# Strand and loop edits in a minibinder against non-muscle cofilin 1-like

The target is non-muscle cofilin 1-like from Syngnathinae, possibly one domain of the full protein.

Target sequence: MASGVKVDDVVKELYETMKLEKNEKERIRLMVFGICDDLIKVKQIFRQKDLNEMKVDAFKLYKDQMMTGCCCYLLYDCHFEKAEQGGQEDLIFTMWAHDDAPLKMKMVYASSKNTLKDIFKGIKHAYEFHDCADCSCEADLAEKLGKTVMSVEGHSCKHT

Starting binder, 82 residues: GVKLEDLKGLLPEEYKDVISEEDFEELKSKDSEYSKYDEEKDINTFAFREGDNIEIYIFKNSRPVIKVTIDLKENTITVERN

Folding the sequences together gives this model.
Amino acid sequence: MASGVKVDDVVKELYETMKLEKNEKERIRLMVFGICDDLIKVKQIFRQKDLNEMKVDAFKLYKDQMMTGCCCYLLYDCHFEKAEQGGQEDLIFTMWAHDDAPLKMKMVYASSKNTLKDIFKGIKHAYEFHDCADCSCEADLAEKLGKTVMSVEGHSCKHT
Amino acid sequence: GVKLEDLKGLLPEEYKDVISEEDFEELKSKDSEYSKYDEEKDINTFAFREGDNIEIYIFKNSRPVIKVTIDLKENTITVERN
């Protein structure tokens, strides 16, 4: 069954801003999405200036959204380093559907995932997590990003 | 009554293991819900009790592919494919 959930019109504009913003302080580092009344809406936007004021790194904010009993979508501007190429910045789409979230909510998020993901043209990384252990630290994310990834958000990682 | 083997016989091979015997028996015995994500195959399974029915929804690559309805009163299994 296809969901009847639609995407708020502003999401595409915000995605383009996220890809193209050149003012480092205004760059969007994390967007949090939820479904309300059959509409995928942006719930929160964190820009680099917000991270600087909060004195937290982007990976911590990304992880903090993965709360018990809830579902959300995340678009994360992940900064990482590869052994051969050095620094890279890729957008990571994530569906968080905690195992203890209400079943009907998990079904709505699962059925609506591609509707949202399809707006993010060119996305290279899409993940689905259900438990904190699925992505507990930077090294776990590094493993999903690729074998040559040596650090995420400045934290050194070792591949296994 | 309806057995998991009966359901498996109606499912394509890649979906025969979407629910364990333990989970299936729990759905038959009480109001319960289950979900399971198979990361390697990108299969999501959602199952729940709705009155005297068990409903199972199977998603592959984030698209609905199969809906199962089990009528526990009539002991029937209906499989709908997309």
């Amino acid at each position: 069954m296809a969901s009847g959930v639609k995407v708020d019109d502003v999401v595409k504009e915000l995605y383009e801003t996220m890809k193209l913003e050149k003012n480092e302080k205004e760059r969007i580092r994390l967007m949090v999405f939820g479904i309300c009344d059959d509409l995928i809406k942006v719930k929160q936007i964190f820009r680099q200036k917000d991270l600087n004021e909060m004195k937290v790194d982007a990976f911590k904010l990304y992880k903090d959204q993965m709360m018990t009993g809830c579902c959300c979508y995340l678009l994360y501007d992940c900064h990482f380093e590869k052994a051969e190429q050095g620094g890279q910045e890729d957008l990571i789409f994530t569906m968080w559907a905690h195992d203890d979230a209400p079943l009907k909510m998990k079904m709505v998020y699962a059925s609506s995932k591609n509707t949202l993901k399809d707006i993010f043209k060119g996305i290279k990384h899409a993940y689905e997590f259900h438990d904190c252990a699925d992505c507990s630290c930077e090294a776990d994310l590094a493993e999903k990003l690729g074998k040559t990834v040596m650090s995420v958000e400045g934290h050194s990682c070792k591949h296994t | 009554g309806v057995k998991l083997e009966d359901l498996k016989g109606l499912l394509p091979e890649e979906y025969k293991d979407v629910i364990s015997e333990e989970d299936f028996e729990e759905l038959k015995s009480k109001d319960s819900e289950y979900s399971k994500y198979d990361e390697e195959k990108d299969i999501n399974t959602f199952a729940f009790r709705e009155g005297d029915n068990i409903e199972i929804y199977i998603f592959k690559n984030s698209r609905p592919v199969i809906k199962v309805t089990i009528d526990l009163k009539e002991n029937t299994i209906t499989v709908e494919r997309n």

Every structure and every effect below was computed, the effects from interface scores; none was measured by experiment.

## The strand 1 edge at Leu103

Trial 1 combines E33Y and R63L. In the starting design, the first incumbent, binder Glu33 lies on strand 1 and packs against the target's Leu103, while binder Arg63, on strand 4, makes only light contact with the target's Asn114. The predicted effect is strongly negative, and the incumbent stays. The model gives no reliable placement for Tyr33 or Leu63, so their new contacts cannot be read. One likely factor is charge: Leu103 sits close to the target's Lys104 and Lys106, and tyrosine removes an acid from that neighborhood. The share due to R63L is unknown.

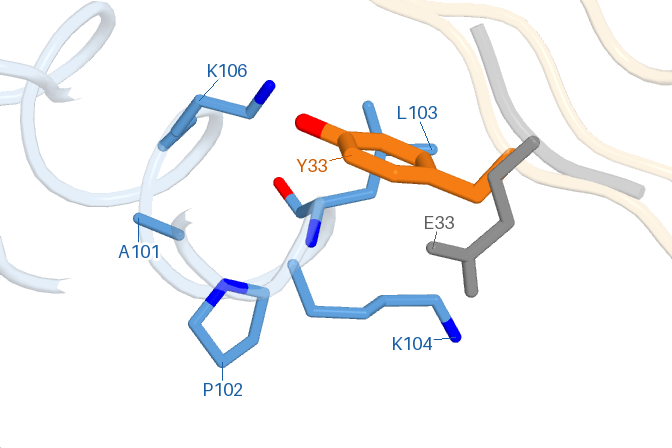
Close-up of E33Y near the target's Ala101, Pro102, Leu103, Lys104 and Lys106, laid onto the earlier design's pose, with the old side chain gray, the new one orange and target residues blue. Each close-up shows one of several predicted models, with close polar atoms joined by dashes; a bond that most other predictions lack is treated as absent in the text.

Trial 2 pairs E33R with Y57F. Glu33 again starts on the target's Leu103. Binder Tyr57, on strand 3, packs against the target's Met1 and Met107, and Y57F removes its hydroxyl while keeping the ring. The pair has a strongly negative predicted effect, so neither edit is carried forward. The interface is not resolved well enough to list new contacts. E33R reverses the charge at position 33, and an arginine near two target lysines would probably be repelled. Y57F may also contribute, since nothing here separates the two.

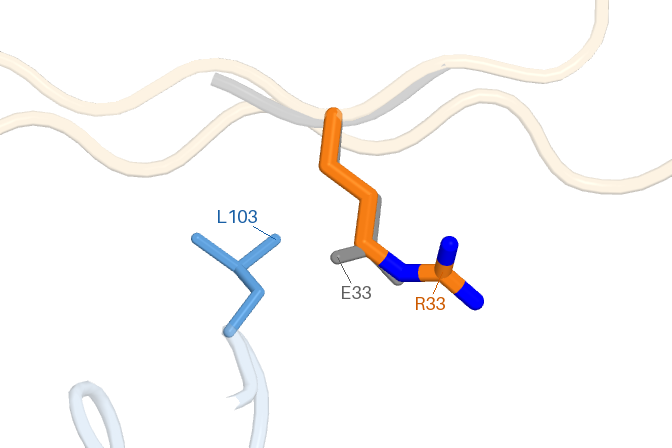
Close-up of E33R beside the target's Leu103, laid onto the earlier design's pose.

Trial 3 keeps E33R but couples it with F59A. Binder Phe59 lies on strand 3 and packs against the target's Ser111; alanine cuts that side chain back to a single methyl group. Once more the predicted effect is strongly negative and the incumbent is unchanged. Neither new residue has a dependable modelled position. The same charge reversal at position 33 is a plausible cause, with the lost aromatic ring at position 59 a possible second one.

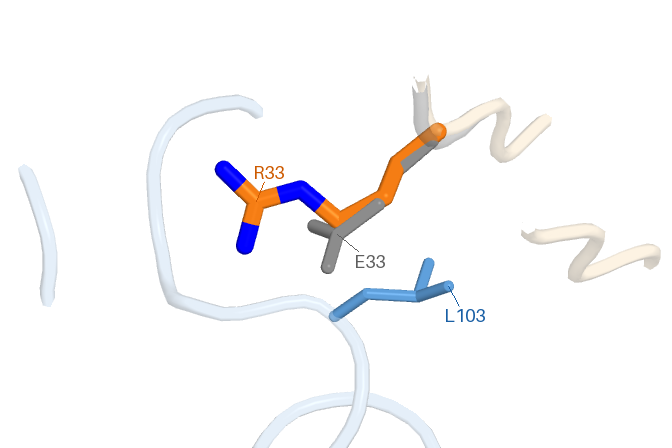
Close-up of E33R at the target's Leu103, in the variant that also carries F59A, laid onto the earlier design's pose.

## Met1, Lys113 and the Glu128 side

Trial 4 brings Y57D and S62T together. Tyr57 packs against the target's Met1 and Met107, and binder Ser62, in the loop after strand 3, hydrogen-bonds to the target's Lys113. Threonine keeps the hydroxyl of serine and adds a methyl group. The predicted effect is negative, and the incumbent is kept. New contacts cannot be assigned with confidence. Aspartate is short and charged, which probably makes it a poor partner for two nonpolar methionines, but S62T could share the blame.

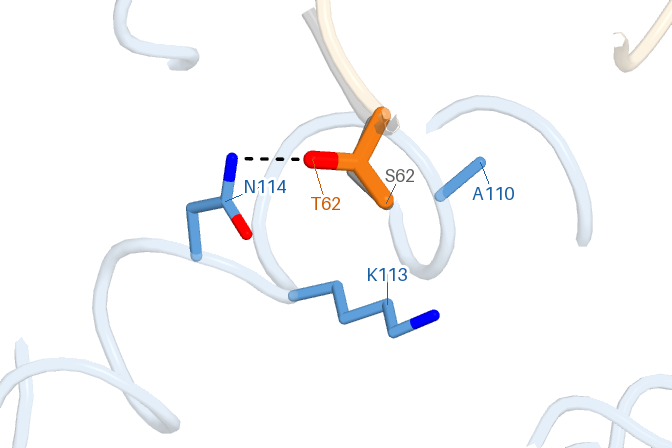
Close-up of S62T near the target's Ala110, Lys113 and Asn114.

Trial 5 makes three edits: Y37A, N44S and R63S. Binder Tyr37, on strand 1, packs against the target's Glu128 and His130. Binder Asn44, on strand 2, hydrogen-bonds to the same Glu128, and Arg63 makes its light contact with Asn114. Taken together, the edits have a negative predicted effect and are dropped. The model leaves the new side chains without a trustworthy position. All three replacements are smaller than the originals, so lost contact around Glu128 is a reasonable guess, though no single edit can be singled out.

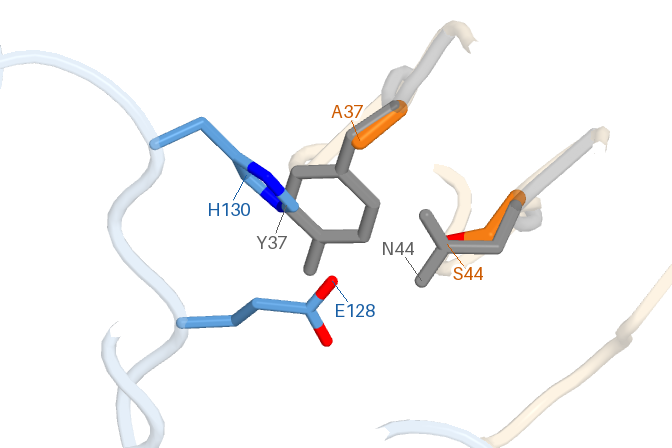
Close-up of Y37A and N44S near the target's Glu128 and His130, laid onto the earlier design's pose.

Trial 6 changes E33I, F48L and P64Q. Glu33 and binder Phe48, on strand 2, both pack against the target's Leu103, while binder Pro64, on strand 4, packs against Met1. The predicted effect is negative; the starting design remains the incumbent. No contact of the three new residues can be stated reliably. Isoleucine is nonpolar like Leu103, yet it removes the acid near the target's lysines, which may matter more. The other two edits could equally contribute.

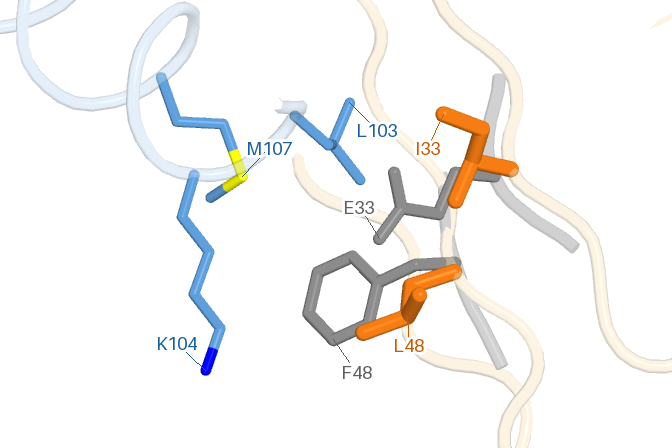
Close-up of F48L and E33I near the target's Leu103, Lys104 and Met107.

Trial 7 joins Y15F to N44H. Binder Tyr15 is in a loop with no steady target contact, and Asn44 hydrogen-bonds to the target's Glu128. Here the predicted effect is positive, and both edits are carried into a new incumbent. His44 keeps the hydrogen bond to Glu128 and also packs against Glu128 and Ala110. Binder Phe59 now reaches Ala110 too. Binder Asp42 no longer sits close to the like-charged Glu128, while binder Glu39 loses its salt bridge with the target's Lys144. The larger, aromatic histidine probably helps by adding packing without giving up the polar contact. Phe15 still touches nothing on the target, so the contacts show no role for it.

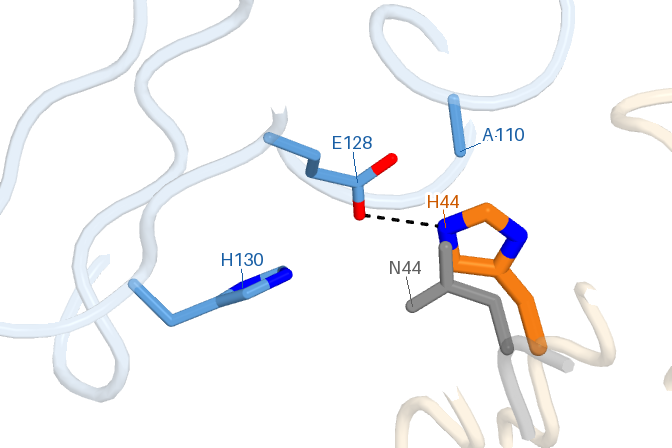
Close-up of N44H near the target's Ala110, Glu128 and His130.

Trial 8 tests E33Q and Y37H on this new incumbent. Glu33 packs against Leu103, and Tyr37 against Glu128 and His130. The predicted effect is negative, so both original residues stay. Gln33 still packs against Leu103, and His37 keeps both of its partners while gaining hydrogen bonds to them. Asp42, however, is again close to Glu128, and two acids repel. That may be part of the cost, as may the charge lost at position 33, but the listed contacts do not fully explain the result.

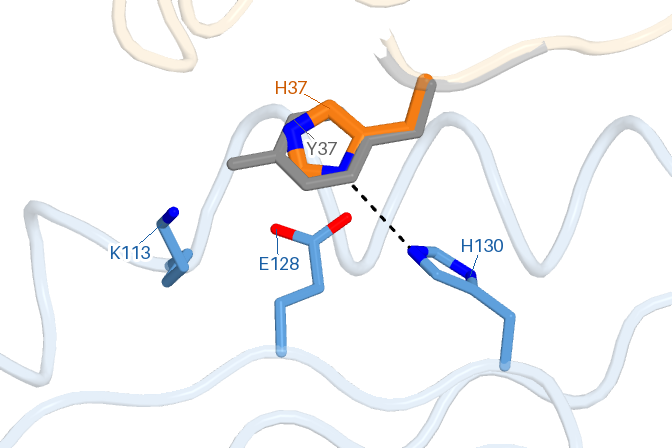
Close-up of Y37H near the target's Lys113, Glu128 and His130.

Trial 9 introduces Y34F, E39R and H44R. Binder Tyr34, on strand 1, brushes the target's Leu103, and Glu39, in the loop between strands 1 and 2, lightly touches Lys144. His44 holds its hydrogen bond to Glu128 and its packing on Ala110 and Glu128. The predicted effect is strongly negative, and the incumbent survives intact. The new interface is too uncertain to describe. E39R places a positive charge where the target already has Lys144, a likely source of repulsion. H44R also gives up the histidine ring, and the trial cannot divide the loss among its edits.

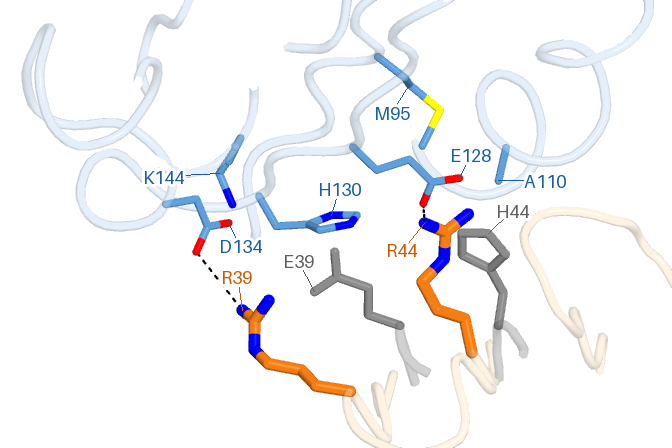
Close-up of H44R and E39R near the target's Met95, Ala110, Glu128, His130, Asp134 and Lys144.

## The strands over Met107 and Ala110

Trial 10 sets D42E beside Y57R. Asp42, on strand 2, lightly touches the target's Lys113, and Tyr57 now packs against Met107. The predicted effect is roughly neutral, and the incumbent is retained. Glu42 forms a salt bridge with Lys113, while Arg57 still packs against Met107. Arginine has a long, partly nonpolar chain, which may be why it keeps this contact despite its charge. A gain at one position could be hiding a cost at the other.

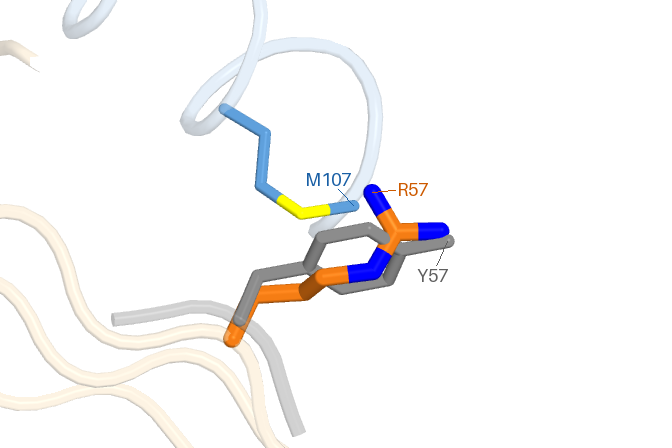
Close-up of Y57R at the target's Met107.

Trial 11 applies F48M and F59W. Phe48 packs against Leu103, and Phe59 against Ala110 and Ser111. The result is a negative predicted effect, with no change of incumbent. Met48 holds on to Leu103, and Trp59 keeps its partners and adds Met107. Glu39 regains its salt bridge with Lys144, but binder Phe46 loses its packing on Ala110. Tryptophan is bulkier than phenylalanine and may crowd Phe46 away from Ala110, although F48M cannot be excluded as a cause.

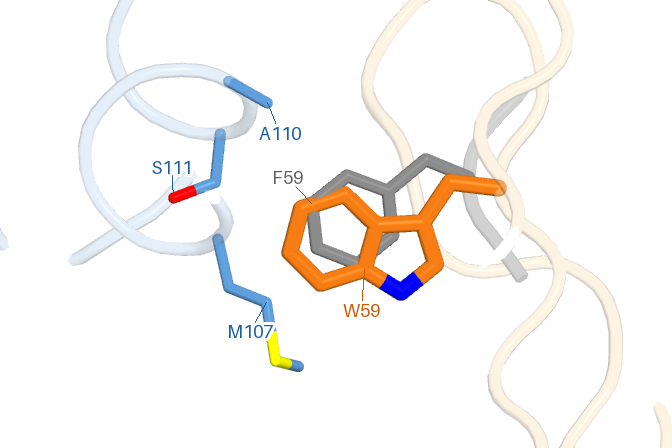
Close-up of F59W near the target's Met107, Ala110 and Ser111.

Trial 12 makes the edits K28V, F46Y and F48Y. Binder Lys28, on helix 2, has no steady contact with the target. Phe46, on strand 2, packs against Leu103, Lys106, Met107 and Ala110, and Phe48 against Leu103. The predicted effect is strongly negative, and all three edits are discarded. Tyr46 nevertheless keeps every partner of Phe46, and Tyr48 adds Lys104 to Leu103. Asp42 again comes close to Glu128. The contacts alone do not explain so large a loss; one possibility is that the added hydroxyl at position 46 fits poorly among largely nonpolar neighbors.

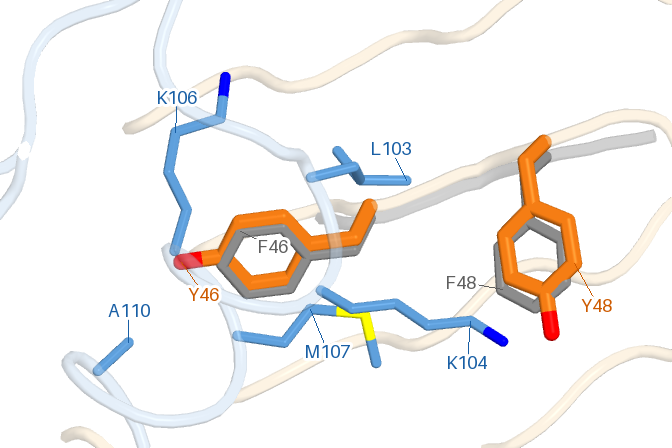
Close-up of F46Y and F48Y near the target's Leu103, Lys104, Lys106, Met107 and Ala110.

## Strand 4 and the lysine side of Leu103

Trial 13 combines K16A, S32V and R63L. In the incumbent, binder Lys16 and Ser32, both in loops, and Arg63, on strand 4, have no steady contact with the target. This time the predicted effect is positive, and the three edits join the incumbent. Ala16 and Val32 still touch nothing steadily, and Leu63 only grazes the target's Ala2. So little new contact hardly accounts for the gain, and the trial does not show which edit produces it.

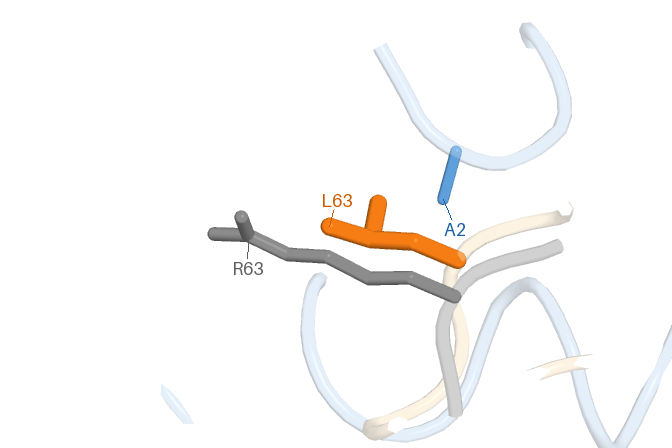
Close-up of R63L beside the target's Ala2.

Trial 14 alters neighboring parts of the same region with S62G and P64M. The side chain of Ser62 hydrogen-bonds to the backbone of the target's Ala110 and packs against Asn114, whereas Pro64 has no steady target contact. The predicted effect is close to nil, and the incumbent stands. Gly62 makes only light contact with Ala110, Ser111 and Asn114, while Met64 forms a backbone-to-backbone hydrogen bond with the target's Met1. Glycine has no side chain with which to replace serine's hydrogen bond, so a loss there may be offset by the new bond at position 64.

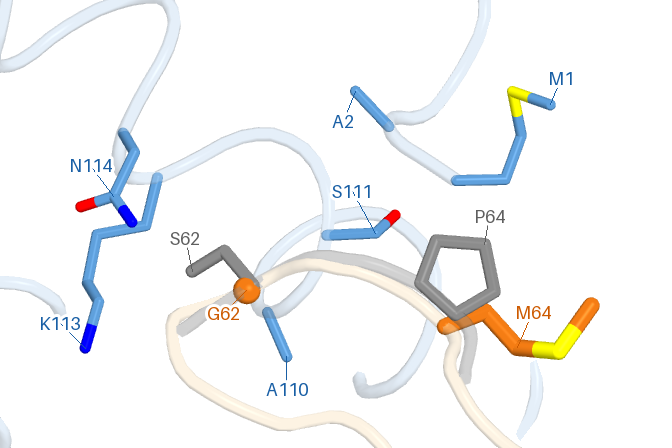
Close-up of S62G and P64M near the target's Met1, Ala2, Ala110, Ser111, Lys113 and Asn114.

Trial 15 pairs F48E with N82Q. Phe48 packs against Leu103, and binder Asn82, at the chain's end, has no steady target contact. The predicted effect is positive, and both edits are carried forward. Glu48 still packs against Leu103, and the side chain of Glu33 gains a hydrogen bond to that residue's backbone. Asp42 loses a salt bridge with Lys113. An acid at position 48 probably suits the nearby Lys104, although no salt bridge between them appears in this model. Gln82 makes no steady contact that would explain a contribution.

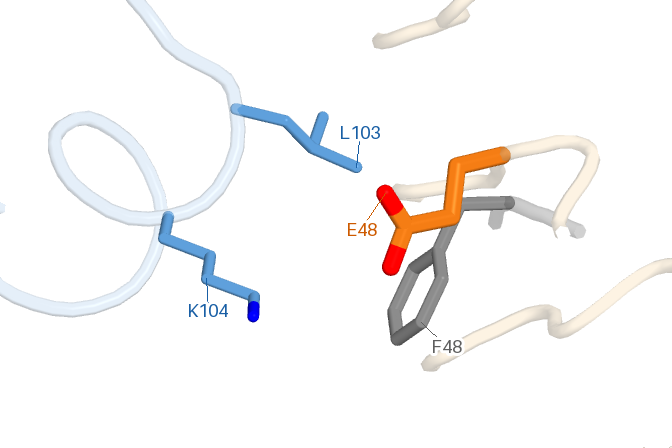
Close-up of F48E near the target's Leu103 and Lys104.

## The Ala110 contact and its surroundings

Trial 16 returns to F46Y, now with S62T. Phe46 packs against Leu103, Lys106, Met107 and Ala110, and Ser62 hydrogen-bonds to Lys113. The pair has a strongly negative predicted effect, leaving the incumbent as it was. The new side chains cannot be placed with confidence. As before, a polar hydroxyl among mostly nonpolar partners is a plausible problem at position 46, but S62T changes at the same time.

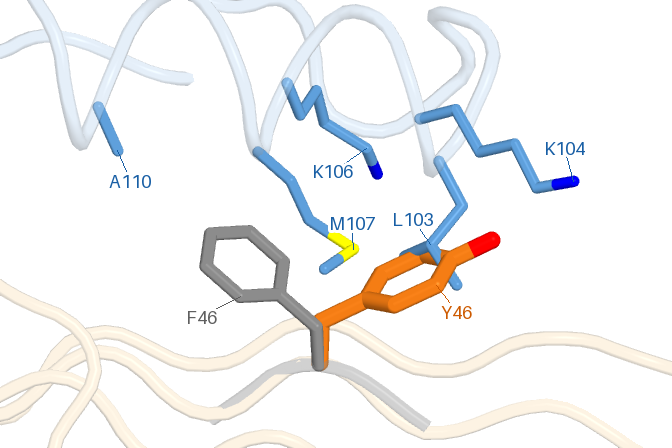
Close-up of F46Y near the target's Leu103, Lys104, Lys106, Met107 and Ala110, laid onto the earlier design's pose.

Trial 17 trims two side chains with F59L and L63A. Phe59 packs against Met107, Ala110 and Ser111, and Leu63 grazes Met1 and Ala2. The predicted effect is about neutral, so the edits are not adopted. Leu59 keeps Ala110 and Ser111 but loses Met107, and Ala63 touches only Met1, lightly. Binder Glu48 gains a salt bridge with Lys104. That new pairing of opposite charges may compensate for the reduced packing.

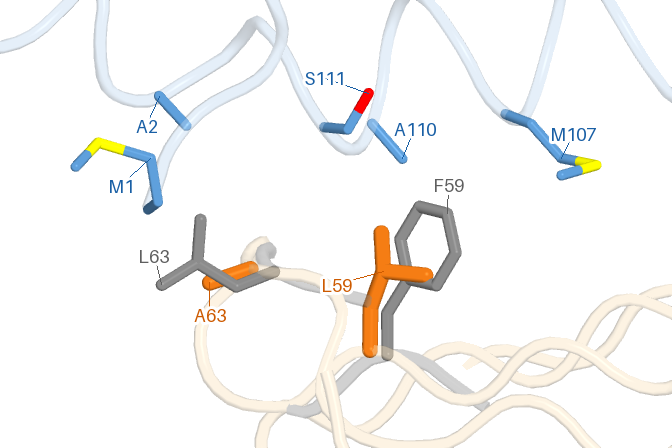
Close-up of F59L and L63A near the target's Met1, Ala2, Met107, Ala110 and Ser111.

## The assembled interface

The overall best is the incumbent from trial 15, which carries Y15F, K16A, S32V, N44H, F48E, R63L and N82Q. Relative to the starting design, its predicted effect is strongly positive, and its modelled interface is confident.

Final binder sequence: GVKLEDLKGLLPEEFADVISEEDFEELKSKDVEYSKYDEEKDIHTFAEREGDNIEIYIFKNSLPVIKVTIDLKENTITVERQ

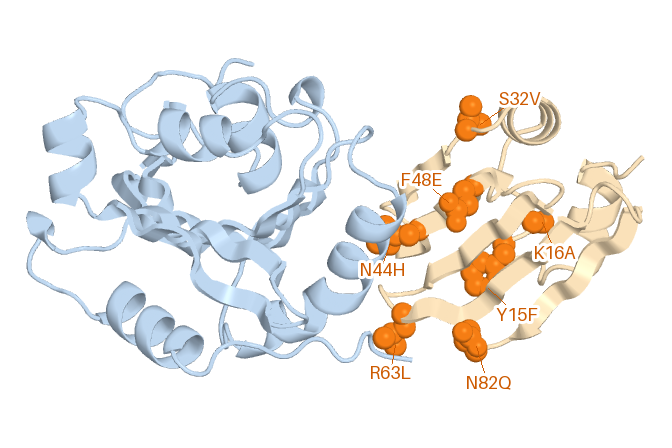
The whole final complex, with the target pale blue, the binder pale orange and the side chains that differ from the starting design shown as orange spheres.

## What this target favors in a binder

The predictions favor a strand face with a nonpolar center and acids along its lysine side. At the center, Phe46 covers Leu103, Lys106, Met107 and Ala110. Both trials with tyrosine there are strongly negative, so a plain phenylalanine looks safest, although other edits were present each time. Phe59 supports it on Met107, Ala110 and Ser111. Leucine at position 59 appears tolerable in its one pairing, while the trials containing alanine or tryptophan do worse.

Beside Leu103, an acid is favored at position 33: every trial that replaces Glu33, whether with tyrosine, arginine, isoleucine or glutamine, has a negative predicted effect, always in company with another edit. Glutamate also appears in the improved design at position 48, near Lys104, whereas the trials with leucine, methionine or tyrosine there do worse. Ser35 adds a hydrogen bond to Lys106 and is never tested.

Around Glu128, the predictions favor histidine at position 44, which combines packing with a hydrogen bond, and tyrosine at position 37, which also reaches His130. The trials with serine or arginine at 44, or alanine or histidine at 37, are negative. An acid crowding Glu128 is best avoided, as is a positive charge facing Lys144.

At the loop, the backbone of Asn61 hydrogen-bonds to Asn114, and Ser62 hydrogen-bonds to Lys113. Serine is a sound default at position 62: threonine appears only in negative trials, and glycine in a neutral one. Position 57 needs a side chain long enough to pack on Met107; tyrosine does this, arginine seems acceptable, and a short acid is a doubtful choice. Position 63 touches the target only lightly, and its leucine arrives with two other edits, so its own value remains open.